# A helical minibinder against a Flavobacterium DUF4468 protein

The target, a DUF4468 domain-containing protein from Flavobacterium: MKHLFTLLLFTVFFNSFSQSTKFEFTKDGFTDFLVTEIPDLKATEIYTKTLNWIKENYNNPDEVIKMTIVNEKIRINGYSKSYTCANSMGVKVCSDANYIIEISFKDNKYKIDPIELSSLNPDNPTVKSNFDFNNTEIYFDKKGELKKFTKDFPKDVEFLFNGINESLKNYILGLNKDVENDW

The 90-residue starting binder: MSQRRRRRQSRSRNERSLAQQLAFFFRQFQAAVSKAPHGSRRERREFIREFLPFMYDMYRDLRRNGNDRLAERLLREIREFEMRNLQPPR

This is the structural model for those sequences.
Amino acid sequence: MKHLFTLLLFTVFFNSFSQSTKFEFTKDGFTDFLVTEIPDLKATEIYTKTLNWIKENYNNPDEVIKMTIVNEKIRINGYSKSYTCANSMGVKVCSDANYIIEISFKDNKYKIDPIELSSLNPDNPTVKSNFDFNNTEIYFDKKGELKKFTKDFPKDVEFLFNGINESLKNYILGLNKDVENDW
Amino acid sequence: MSQRRRRRQSRSRNERSLAQQLAFFFRQFQAAVSKAPHGSRRERREFIREFLPFMYDMYRDLRRNGNDRLAERLLREIREFEMRNLQPPR
């Protein structure tokens, strides 16, 4: 009986420590942040590689970087074309994203935290529509099923931020170097 | 971590973001209806038949959550959409 209760507590404790490995948009909201393990790199190295990743993946790195705390944090204001599209009645309507991400560094890991997302119409870019990461009623019914008219948007938000994180992770781990050098 | 910061940044900002999100989707679907080819009359009617109940459900949700000004604004947009798209045939 004592071993059964000990095993139950241990199992519950492990489940409480699980971290998300991907951004997910569910009826309970959007994932707050991800922590990515980077073995054998110190915070200084991860920070430096992240600065280089920004320089290689953004057209105007000096304008994209809004704040730095050396070896600790970088805030990025980025832009993504046509991150979400609606198709209806043979008409495709796409919108662009303006987003703010904070990236924080510790030895052997980094944290990526989407702070802001706005949708804008490329034909009228002065009009922005802010996304509320905790608003799920537009996208999910009470059963947690996707609503028909907004069903693609949660996946598009997931794809946007998961794509950014995957790009950064692969850069820091050196997984793209052979492709870059083969030409 | 930032769950307290996001809550403190707060009901007023969240309500404004909700309004902007609803307006965003409403404009996307109005643009689709406006640009639909004339030969897609059946598809247009089916879209409107499904779209209106969705928008009225959002109206009721806003009322239920105490967002009365936003709900009334949305209702006016729905009414204008109905007038533009449900005109009687000649």

Binder helix 1 lay across the target strands carrying S95 and S129 and reached the hydrophobic target residues I138, Y139 and F153. Helix 2 covered the target loop from K147 to F149. All structures and binding changes here were predicted by a model, not observed experimentally. Residues belong to the binder unless assigned to the target, and the parent is the best design at each point.

## Helix 1 and the target strands

L18F+R27E was a predicted gain and became the parent. L18 had packed only against target I138, whereas the larger ring also reached target N135 and E137. E27 gave up the arginine's contacts with target V127 and S129. The pose shifted, and Q21 gained hydrogen bonds to target N135 and the D132 backbone. Broader packing may have helped, but neither substitution was tested alone.

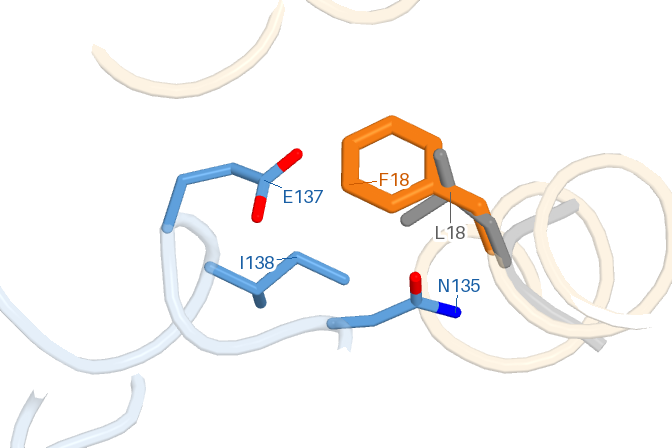
L18F beside target N135, E137 and I138, with the old side chain gray, the new one orange and target residues blue. The close-ups each come from a single predicted structure, whose polar contacts are dashed; a bond that most other predictions lack is treated as absent in the text.

F24L+A31S+F47Y+E50Q was far inferior by the score and could not be placed reliably. In the parent, F24 lay over target S95, S119 and S129, A31 met target V93, and F47 and E50 rested on target F149. Leucine may cover those small serines less well than a flat ring.

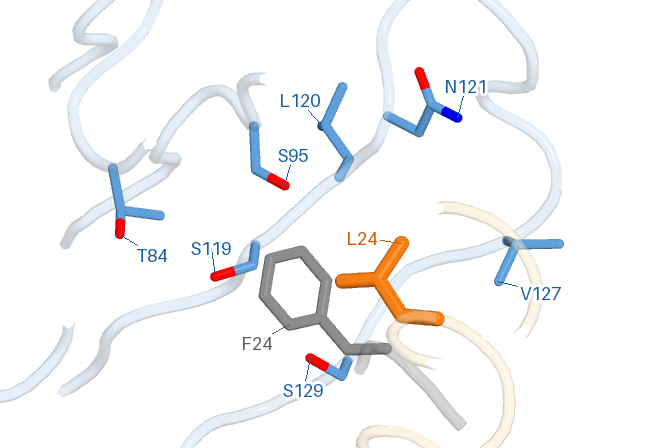
F24L with target S95, S119 and S129.

F18Y+L22T+K35R+A36V was expected to be a much weaker binder, again without a dependable pose. F18 and L22 had both packed against target I138, so adding hydroxyls there plausibly spoiled a hydrophobic patch. The other two substitutions lay near target V91.

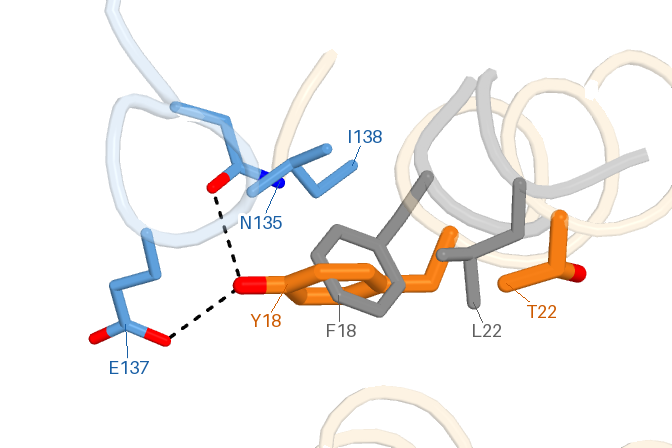
F18Y+L22T near target N135, E137 and I138.

Q21H+K35V+G39L brought a large predicted loss and an uncertain pose. Q21 had hydrogen-bonded to target N135, Y139 and the D132 backbone, a network that a rigid imidazole might not reproduce. Changes at K35, against target V91, and G39, grazing target M89, could also have contributed.

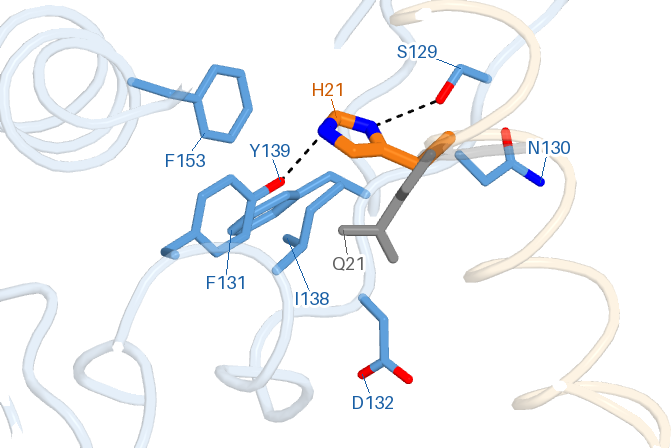
Q21H among target F131, D132, I138 and Y139.

N14L+Q21V+F24I also scored as far inferior, with no trustworthy placement. N14 had bonded to target N135 through its backbone, which leucine retains. The likelier problems were that valine cannot make Q21's side-chain hydrogen bonds and isoleucine lacks F24's flat face.

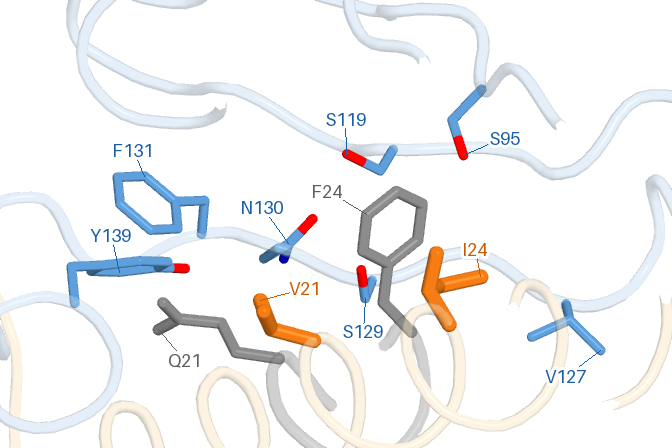
Q21V+F24I near target S95, S119, S129 and Y139.

## Both helices and the target loops

For F29W+A36F+F51Y, the predicted loss was large. F29 had packed against target S88, M89 and F149, but tryptophan held no consistent contact in the shifted pose. F36 gained packing on target M89, and Y51 kept target F149 while trading T150 for S88. The added bulk may have displaced helix 1, since Q20 and Q21 each lost a hydrogen bond.

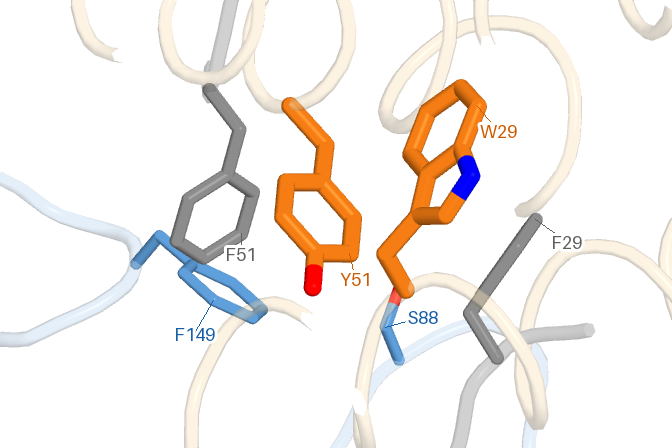
F51Y+F29W by target S88 and F149, with the old binder overlaid on the new pose.

F24L+E27Y+A36F was expected to bind much more weakly, and its position was unresolved. E27 and A36 had only brushed the target, so losing F24's ring was again a reasonable suspect, although the two new aromatics might have crowded the interface.

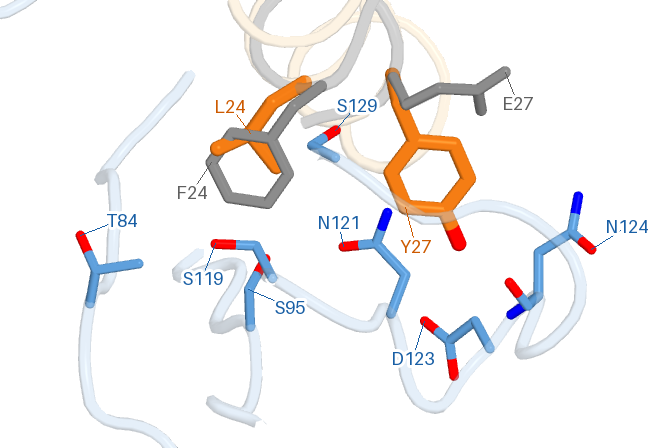
F24L+E27Y near target S95, S119, N121 and S129.

F25M+F29N was far inferior to the parent by the score. F25 had packed against target I138, Y139, T150 and F153, of which methionine kept only I138. N29 retained only target F149. The pose moved and Q21 lost two hydrogen bonds, suggesting that these rings together seated the helix.

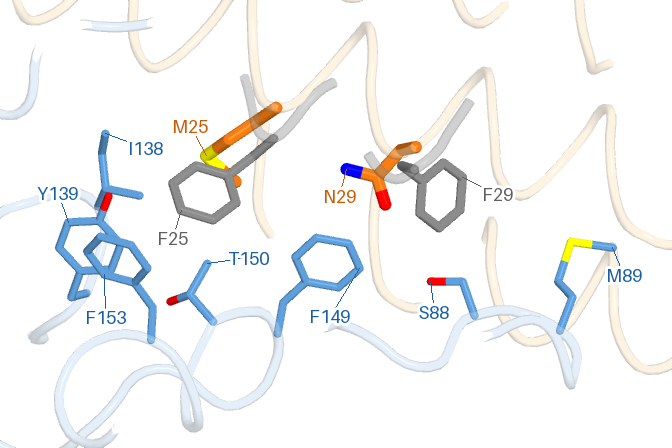
F25M+F29N with target I138, Y139, F149, T150 and F153.

A large predicted loss followed K35R+E50L+F54Y. R35 formed a salt bridge with target D123, but L50 lost the glutamate's packing on target K147 and F149, and Y54 moved from target E137 to K148. With Q20 and Q21 also losing hydrogen bonds in the new pose, the salt bridge apparently could not compensate.

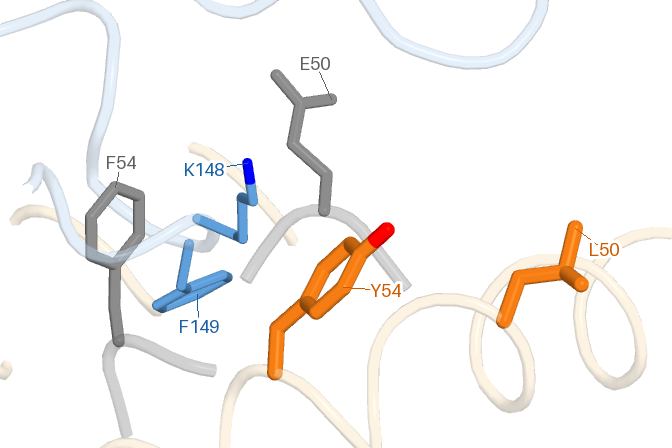
F54Y+E50L by target K148 and F149, with the old binder overlaid on the new pose.

## The middle of helix 1

Q21R+F24M+F29E+A32D was expected to be a far weaker binder and gave no credible pose. It replaced two rings and put charges at three closely packed positions: Q21 against target F131 and I138, F29 against target F149, and A32 against target S88. Burying those charges was probably costly.

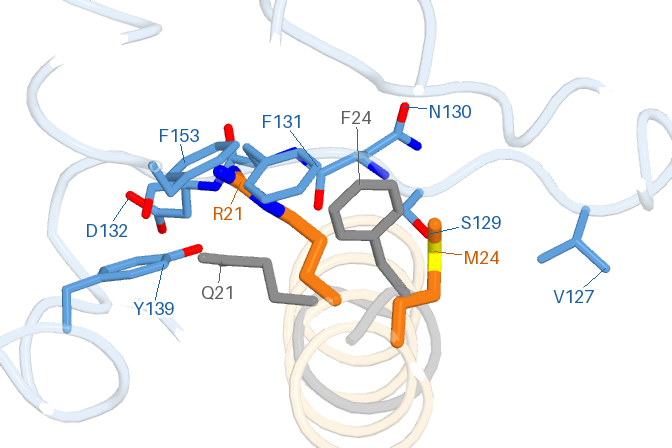
Q21R+F24M near target S129, F131 and Y139, with the mutant overlaid on the parent's pose.

Q20E+F24H+F25N+F29A was inferior by the score, though less severely. H24 still packed on target S129 and hydrogen-bonded to target S95. In the shifted pose, E20 lost the glutamine's hydrogen bonds, N25 merely grazed target I138 and T150, and A29 had no lasting contact. The contacts did not explain why this loss was milder than that of F25M+F29N.

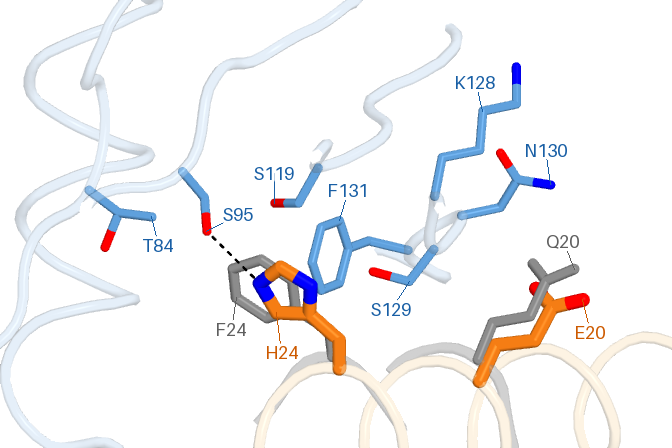
F24H+Q20E with target S95, S129 and N130.

Q21H+F25M+E50Q+F54L gave a large predicted loss, with the pose left in doubt. Both Q21H and F25M had appeared in earlier losses, and here they altered the polar network and neighbouring hydrophobic packing together. The helix 2 substitutions, facing target F149 and E137, could not be judged separately.

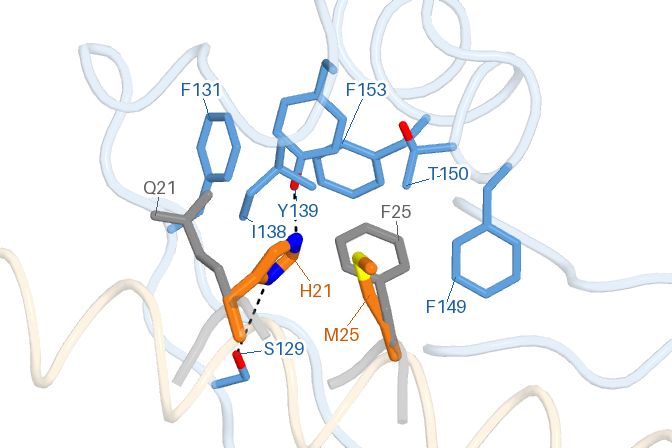
Q21H+F25M among target F131, I138, Y139 and F153.

## Helix 1 and the flanks of the site

N14R+Q20E+F47Y+D61E was superior by the score and replaced the parent. N14 had offered only a backbone hydrogen bond; the long arginine also packed against target D132 and N134 and formed a salt bridge with target E137. Y47 extended its packing from target F149 to S88 and M89, while E61 just reached target K147. E20 kept all the glutamine's contacts with target S129 and N130, so glutamate could evidently support those bonds. R14 and Y47 were plausible contributors, though neither was isolated.

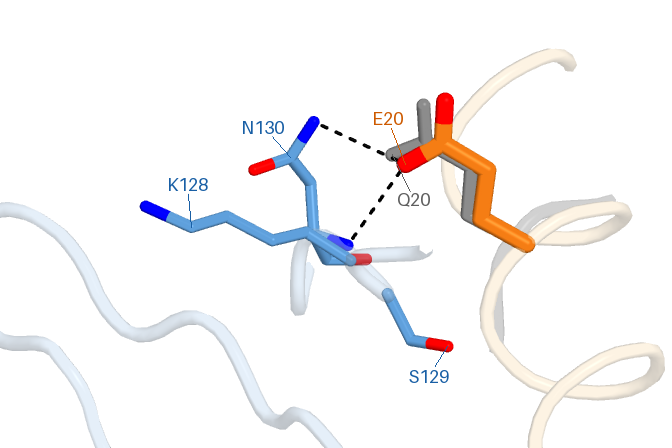
Q20E beside target K128, S129 and N130.

R7K+F24Y+F25L was expected to be a much weaker binder than this new parent. Position 7 remained marginal. Y24 added hydrogen bonds to target S95 and the L120 and N121 backbones, but L25 kept only target T150, losing Y139 and F149, and E20 let go of target S129. Extra contacts at position 24 apparently did not offset these losses, and may have pulled the helix out of place.

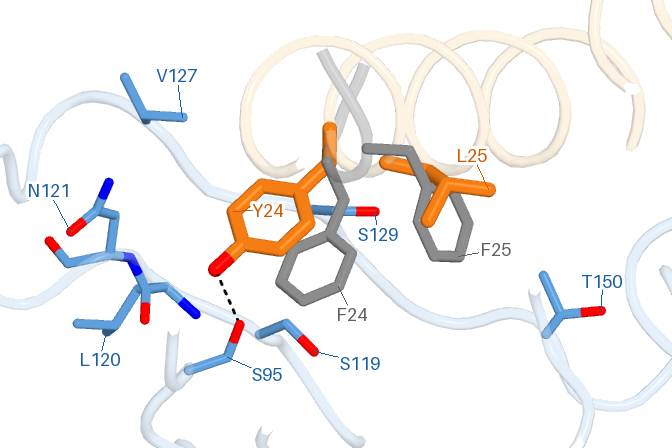
F24Y+F25L with target S95, L120, N121 and T150.

Q3R+Q9L+M58H+N65R produced a predicted loss. Positions 3 and 9 made little or no contact. H58 stayed on target I138 and exchanged packing on target K147 for a hydrogen bond, while R65 formed a salt bridge with target E137. A polar ring beside I138 may have been unfavorable, but the contacts offered no clear explanation.

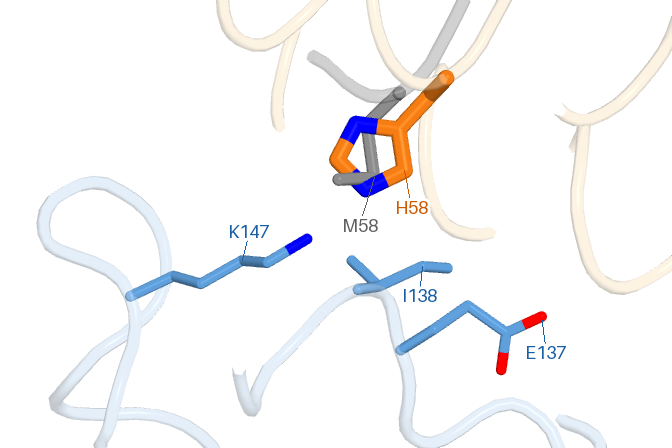
M58H beside target E137, I138 and K147.

A31Q+D57E+N65R was expected to be a stronger binder and was carried forward. Q31 kept alanine's packing on target V93 and reached far enough to hydrogen-bond with target N121. E57 preserved the salt bridge to target K147. Where N65 had only brushed target E137, R65 paired with it and bonded to target N135. F25 also regained target I138 and F153. The same R65 salt bridge had appeared in the preceding mutant, so it did not guarantee a gain.

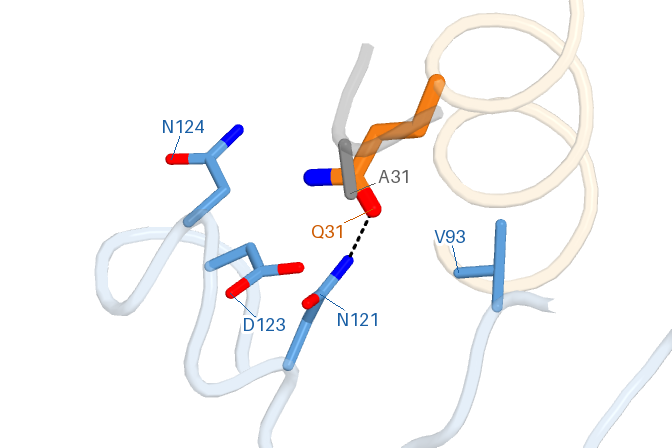
A31Q with target V93, N121, D123 and N124.

## What the target wants

That last mutant was the best overall, far superior to the start by the score and with a confidently modelled interface. It combined L18F+R27E, N14R+Q20E+F47Y+D61E and A31Q+D57E+N65R.

Its sequence: MSQRRRRRQSRSRRERSFAEQLAFFFEQFQQAVSKAPHGSRRERREYIREFLPFMYEMYRELRRRGNDRLAERLLREIREFEMRNLQPPR

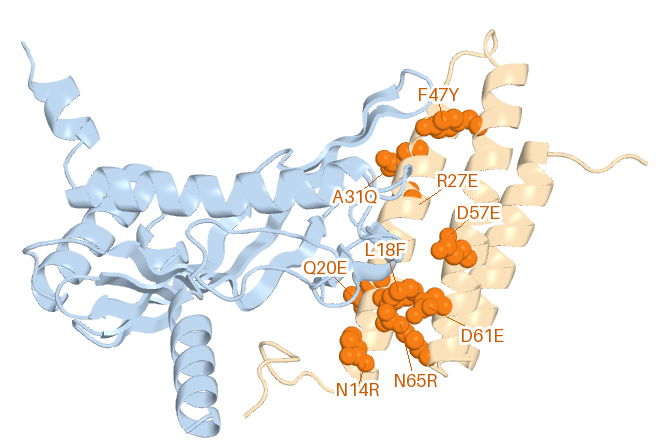
The final complex, with the target pale blue, the binder pale orange and side chains that differ from the start as orange spheres.

The predictions favored a conserved center on helix 1: Q21 bonding to target D132, N135 and Y139, F24 lying over the target's strand serines, F25 against target Y139 and F153, and F29 on target F149. Every mutant that altered one of these was a predicted loss, although all carried several substitutions. Hydrophobic F18, L22 and M58 covered target I138, and aromatics at 47, 51 and 54 surrounded target F149.

Around this center, the predictions favored long polar side chains: arginines at 14 and 65 near target N135 and E137, glutamine at 31 toward target N121, and acids at 50 and 57 facing target K148 and K147. They argued against shrinking or charging the central residues, crowding target S88 and M89, or adding a polar contact at the expense of the packing that seated helix 1.